User: The target is a GTP pyrophosphokinase from Pseudomonadota, and the binder is an antibody Fv. What site does it address?

Target sequence: MVLIEMALQRALSAYMGKVDKAGMPYILHPLRLMARFTDPFEQAVSLLHDVIEDSDTTAEDLLNEGFPEFVVEVVVILSRRRGESYADFIERICLNPLARKIKLADIEDNLNVLRLASLGESDLRRVSKYHQAWKRLSTFEAGQ

Starting design: VH: QITLKESGPTLVKPTQTLTLTCTVSGFSVTDASVHWIRQPPGKALEWLGVISPDGDKAYNAAFMSRLTITKDNSKNQVVLTMNNMDPVDTATYYCARTDPDSPAFAYWGQGTLVTVSS VL: DIQMTQSPSSLSASVGDRVTITCKASQDVGSFLAWYQQKPGKAPKLLIYDASDRYTGVPDRFSGSGYGTDFTFTISSLQPEDIATYFCQQSARAQFTFGQGTKLEIK

Reply: The site spans the target's loop and helix residues from I77 to N96, plus a stretch from K135 toward the C-terminus. Numbering runs sequentially along each chain, without an antibody scheme. All structures and binding effects here are computed predictions, not experimental measurements.

User: What happens in the trial of light-chain F32M, in CDR-L1?

Reply: It is predicted to be strongly deleterious. The original ring rests against target K135, R136 and T139, whereas the methionine variant cannot be placed reliably. A flat ring may suit those long side chains better than a flexible thioether.

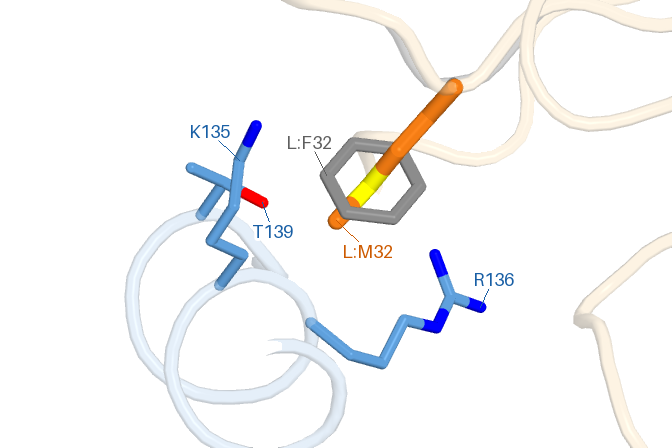
Light-chain F32M is overlaid on the earlier pose by target K135, R136 and T139, with the old side chain gray, the new orange and target residues blue. The close-ups each come from a single predicted structure, whose polar contacts are dashed; the description keeps to bonds found in a majority of the models.

User: What about heavy-chain D54E with D99G?

Reply: The pair is far inferior by the score. In CDR-H2, D54 contacts target I77 and forms salt bridges with R81 and R92; in CDR-H3, D99 only grazes target A87 and D88. No dependable complex emerges, and either the longer acid or the flexible glycine could be responsible.

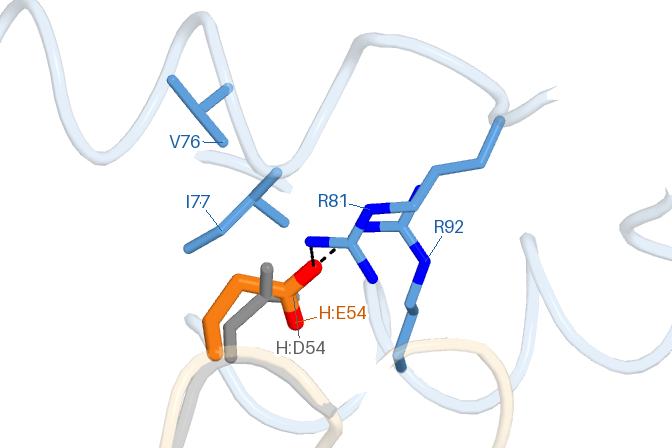
Heavy-chain D54E is shown with target I77, R81 and R92.

User: And heavy-chain P103E, in CDR-H3?

Reply: The predicted effect is strongly negative. Proline lies against target R136, and although glutamate could in principle pair with arginine, the variant's placement is uncertain. The loop may need proline's rigidity.

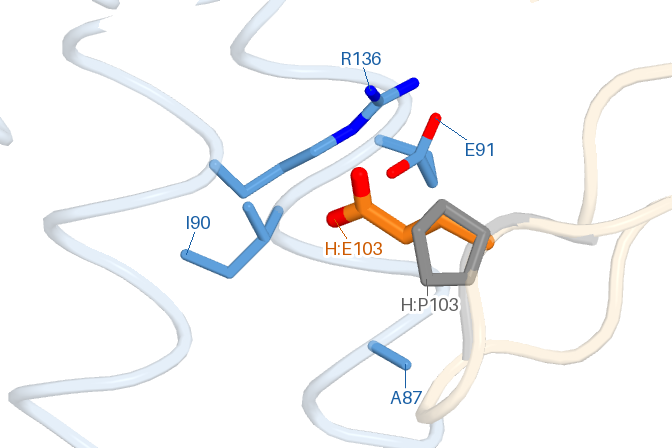
Heavy-chain P103E is superimposed on the earlier pose near target E91 and R136.

User: How do light-chain A92R and F96Y fare in CDR-L3?

Reply: They are predicted to be neutral and are not kept. Arginine retains a backbone hydrogen bond to target E141, adding a salt bridge there and a hydrogen bond to the T139 backbone. Tyrosine meets target F140 as phenylalanine does, while light-chain F32 loses target K135. The added polar contacts bring no net gain.

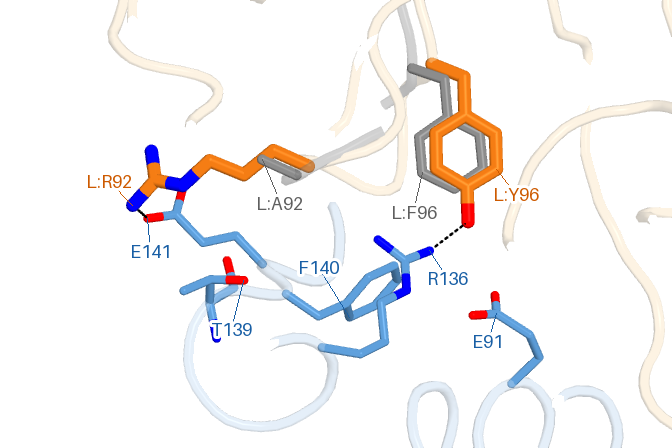
Light-chain A92R and F96Y appear with target T139, F140 and E141.

User: What does heavy-chain D99R do?

Reply: It is much inferior by the score, with no reliable docking arrangement. The aspartate's faint contact with target A87 and D88 does not explain such a loss; perhaps reversing the charge disturbs CDR-H3 itself.

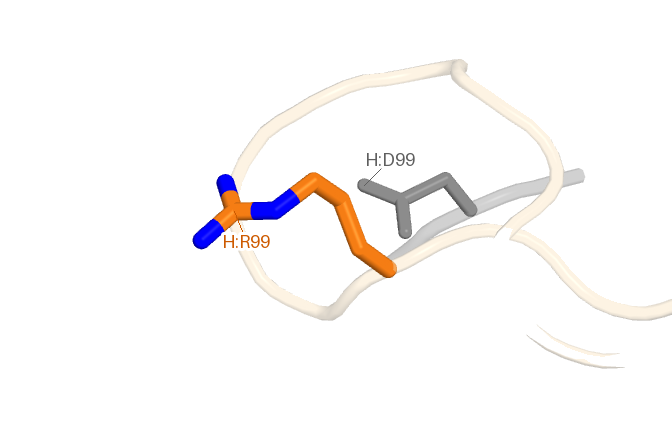
Heavy-chain D99R is shown with no target residue close enough to draw.

User: How about heavy-chain S33H with light-chain R93P?

Reply: These are predicted to be highly deleterious. The CDR-H1 serine brushes target R92 and L95, and the CDR-L3 arginine forms a salt bridge with target E141. The new contacts are unresolved, so crowding by histidine and backbone restriction by proline both remain possible.

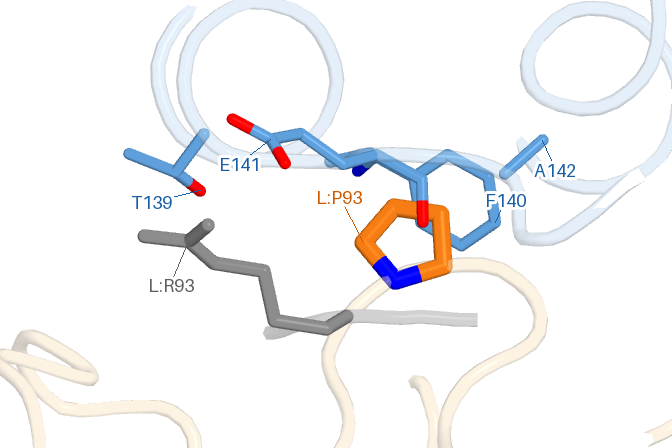
Light-chain R93P is laid over the earlier pose beside target F140 and E141.

User: What comes of light-chain F96R?

Reply: It is superior by the score and enters the working design. Packing against target F140 gives way to a salt bridge with E91, though the new charge sits near target R136. Light-chain Y67 also gains a hydrogen bond to target K135. These gains may outweigh the repulsion in this setting.

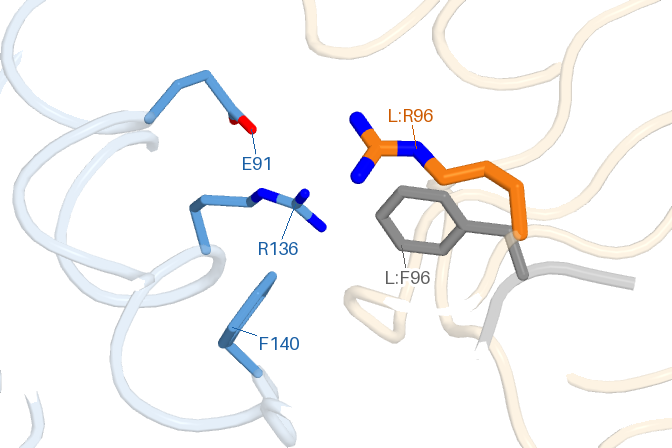
Light-chain F96R is shown among target E91, R136 and F140.

User: And heavy-chain Y59L with light-chain F32K?

Reply: Their predicted effect is sharply negative. The CDR-H2 tyrosine only skims target Q144, while the phenylalanine lies against target K135 and R136. The variant has no trustworthy pose. Lysine could repel those basic neighbors, but its effect is not isolated.

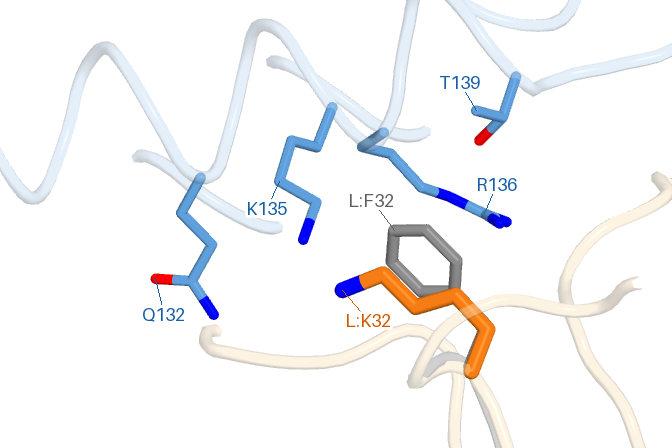
Light-chain F32K is overlaid on the earlier pose near target K135, R136 and T139.

User: What about heavy-chain P100R with light-chain S91G?

Reply: This variant is far inferior by the score. The CDR-H3 proline and CDR-L3 serine make backbone hydrogen bonds to target S85 and R136, respectively, and their replacements cannot be located with confidence. Both substitutions allow more backbone motion, which together may loosen the loops.

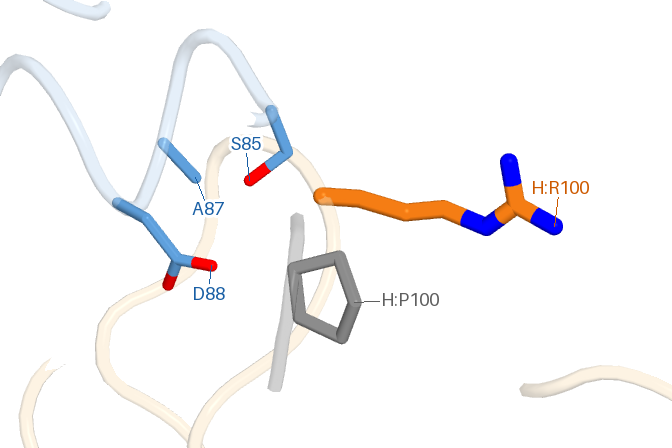
Heavy-chain P100R appears beside target S85, A87 and D88.

User: How do heavy-chain S102N and F105L fare in CDR-H3?

Reply: They are predicted to be beneficial, and both are carried forward. Asparagine, like serine, hardly reaches target A87, and neither residue at 105 has a lasting target contact. Light-chain Y67 even loses its bond to target K135, so the contacts do not explain the gain.

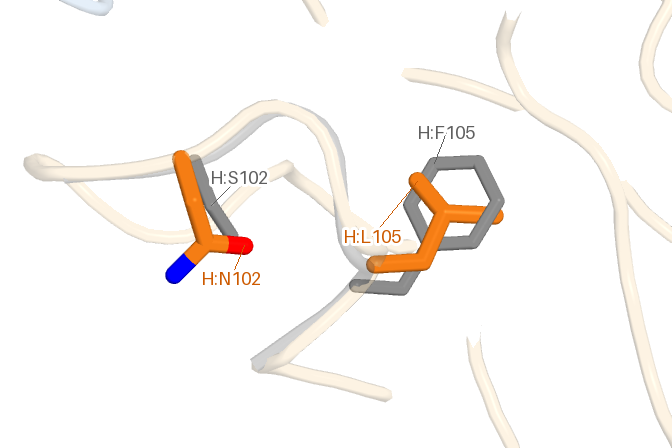
Heavy-chain S102N and F105L are shown with no target residue within drawing range.

User: What follows from light-chain S91I and A92V?

Reply: The predicted effect is negligible, so the working design stands. Isoleucine keeps serine's backbone bond to target R136, which needs no hydroxyl. Valine settles against target T139, which alanine only brushes, and heavy-chain S52 gains contact with target R92, without overall benefit.

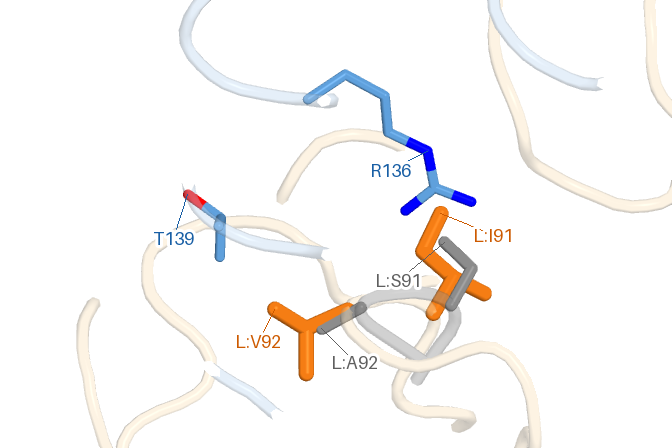
Light-chain S91I and A92V appear with target R136 and T139.

User: And light-chain A94M, in CDR-L3?

Reply: It is predicted to be strongly deleterious. Alanine sits against target F140; methionine also reaches C94 and L95, and heavy-chain D56 gains contact with target L95. Extra packing does not explain the loss, though accommodating the larger side chain might strain the interface.

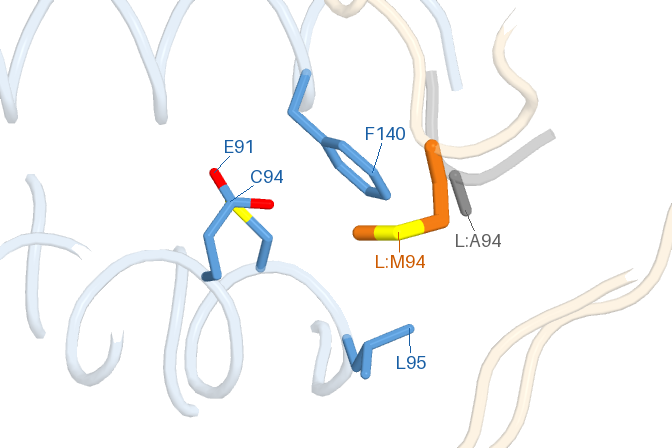
Light-chain A94M is shown by target C94, L95 and F140.

User: What about light-chain F32L with R96M?

Reply: The pair is inferior by the score. Leucine keeps target R136 and T139 but loses K135, and methionine gives up the E91 salt bridge without a stable replacement. Either loss may outweigh the gains: light-chain S31 and D50 make polar contacts with target K135, and heavy-chain S52 meets target R92.

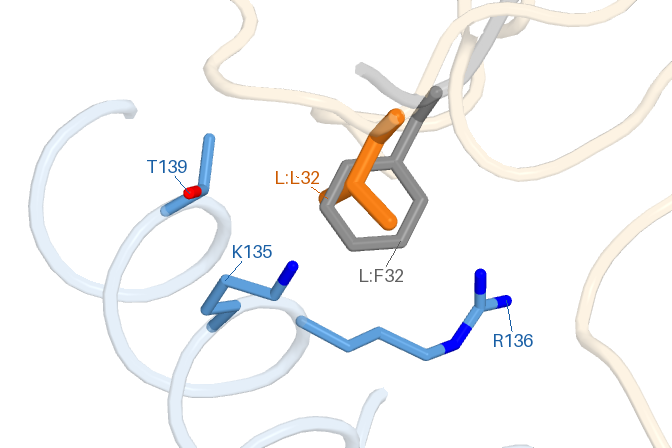
Light-chain F32L appears with target K135, R136 and T139.

User: How does heavy-chain A32D with P100L compare?

Reply: The predicted effect is heavily negative. The CDR-H1 alanine just reaches target D88, and the proline's backbone bonds to target S85. No reliable complex is modelled afterward. Aspartate might repel D88, but leucine could also contribute.

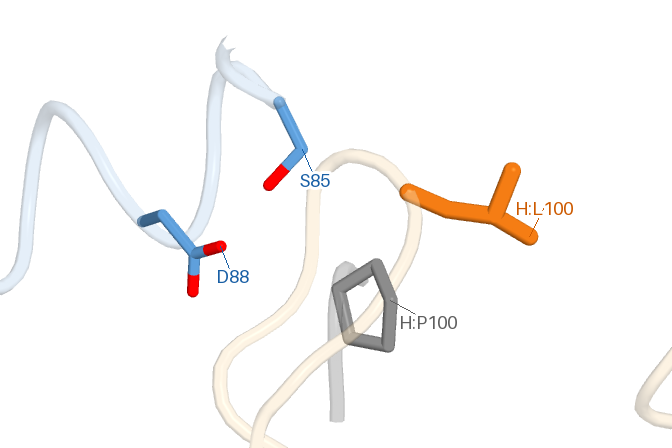
Heavy-chain P100L is shown near target S85 and D88.

User: What if heavy-chain P100R comes with light-chain R96N?

Reply: This pairing is predicted to be neutral and is not adopted. Arginine preserves the backbone bond to target S85, asparagine loses the bridge to target E91, and heavy-chain S52 gains target R92. Thus P100R is tolerable in some settings, and that bridge is not indispensable.

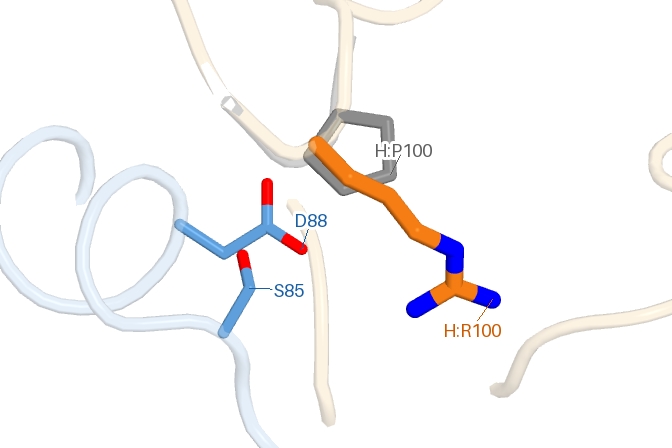
Heavy-chain P100R appears alongside target S85 and D88.

User: And heavy-chain D31L with light-chain R93I?

Reply: They are far superior by the score, and both join the working design. In CDR-H1, aspartate only skirts target R81, E84 and D88, whereas leucine nestles against R81 and G83. Isoleucine keeps arginine's packing against target G143 but loses the hydrogen bond to its backbone. Better packing and less acidic repulsion may help, though neither substitution can take sole credit.

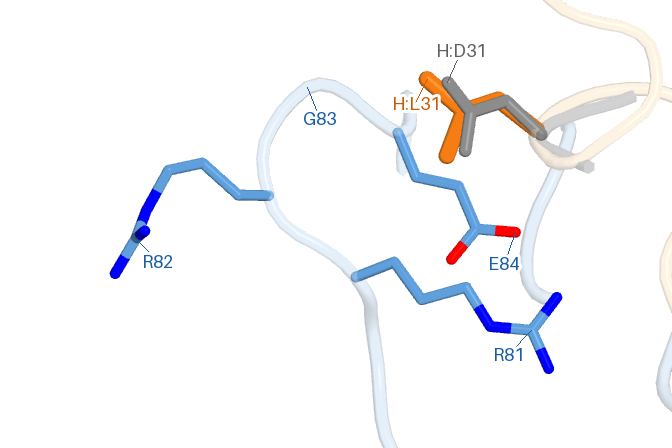
Heavy-chain D31L is shown beside target R81, R82, G83 and E84.

User: What do heavy-chain T98R and light-chain A92G do?

Reply: They are predicted to be deleterious. The CDR-H3 threonine scarcely meets target D88 and E91; arginine forms salt bridges with both and bonds to the A87 backbone. Glycine, like alanine, grazes target R136, T139 and F140. These contacts leave the loss unexplained, although burying charge or loosening CDR-L3 could be costly.

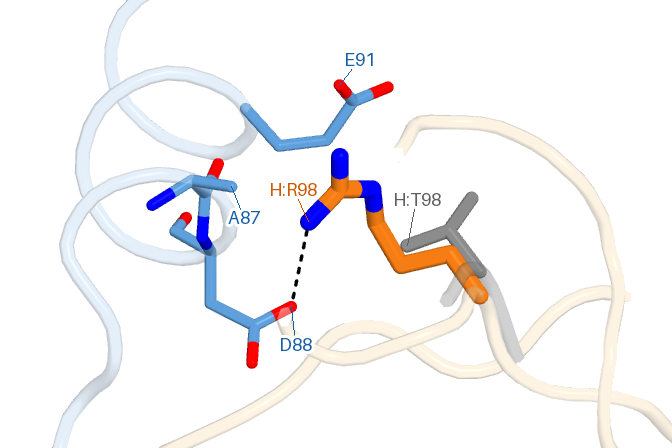
Heavy-chain T98R appears with target A87, D88 and E91.

User: Which design is best overall?

Reply: The one carrying heavy-chain D31L, S102N and F105L with light-chain R93I and F96R. It is far superior to the start by the score, and its interface is confidently predicted.

Final design: VH: QITLKESGPTLVKPTQTLTLTCTVSGFSVTLASVHWIRQPPGKALEWLGVISPDGDKAYNAAFMSRLTITKDNSKNQVVLTMNNMDPVDTATYYCARTDPDNPALAYWGQGTLVTVSS VL: DIQMTQSPSSLSASVGDRVTITCKASQDVGSFLAWYQQKPGKAPKLLIYDASDRYTGVPDRFSGSGYGTDFTFTISSLQPEDIATYFCQQSAIAQRTFGQGTKLEIK

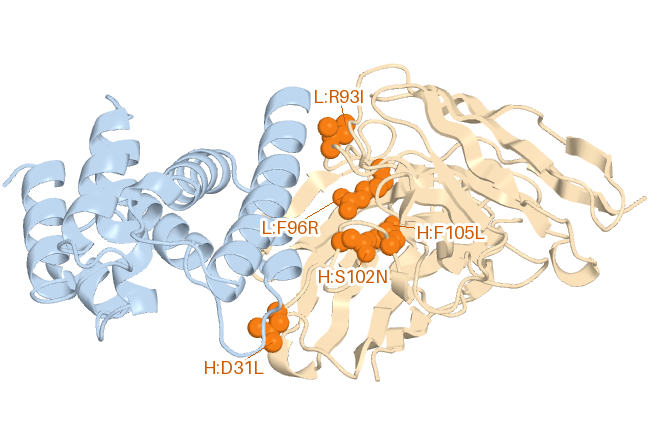
The whole complex shows the target in pale blue, the binder in pale orange and the substituted side chains as orange spheres.

User: What does this target want from a binder?

Reply: On the heavy chain, the predictions favor complementary charges: D54 against target R81 and R92, and R97 against target D88. Around them, nonpolar heavy-chain L31, V50, P53 and P103 cover target R81, L95, R92 and R136, respectively. Heavy-chain T30 and P100 and light-chain S91 supply backbone hydrogen bonds.

On the light chain, they favor an aromatic ring at 32 against target K135, R136 and T139, and a small residue at 94 against target F140. Arginine at 96, facing target E91, is preferred to phenylalanine but appears replaceable. Light-chain I93 with heavy-chain L31, and heavy-chain N102 with L105, are supported only as pairs.

The predictions argue against methionine at light-chain 32 or 94, glutamate at heavy-chain 103 and arginine at heavy-chain 99, and against assuming that extra contacts make a better design.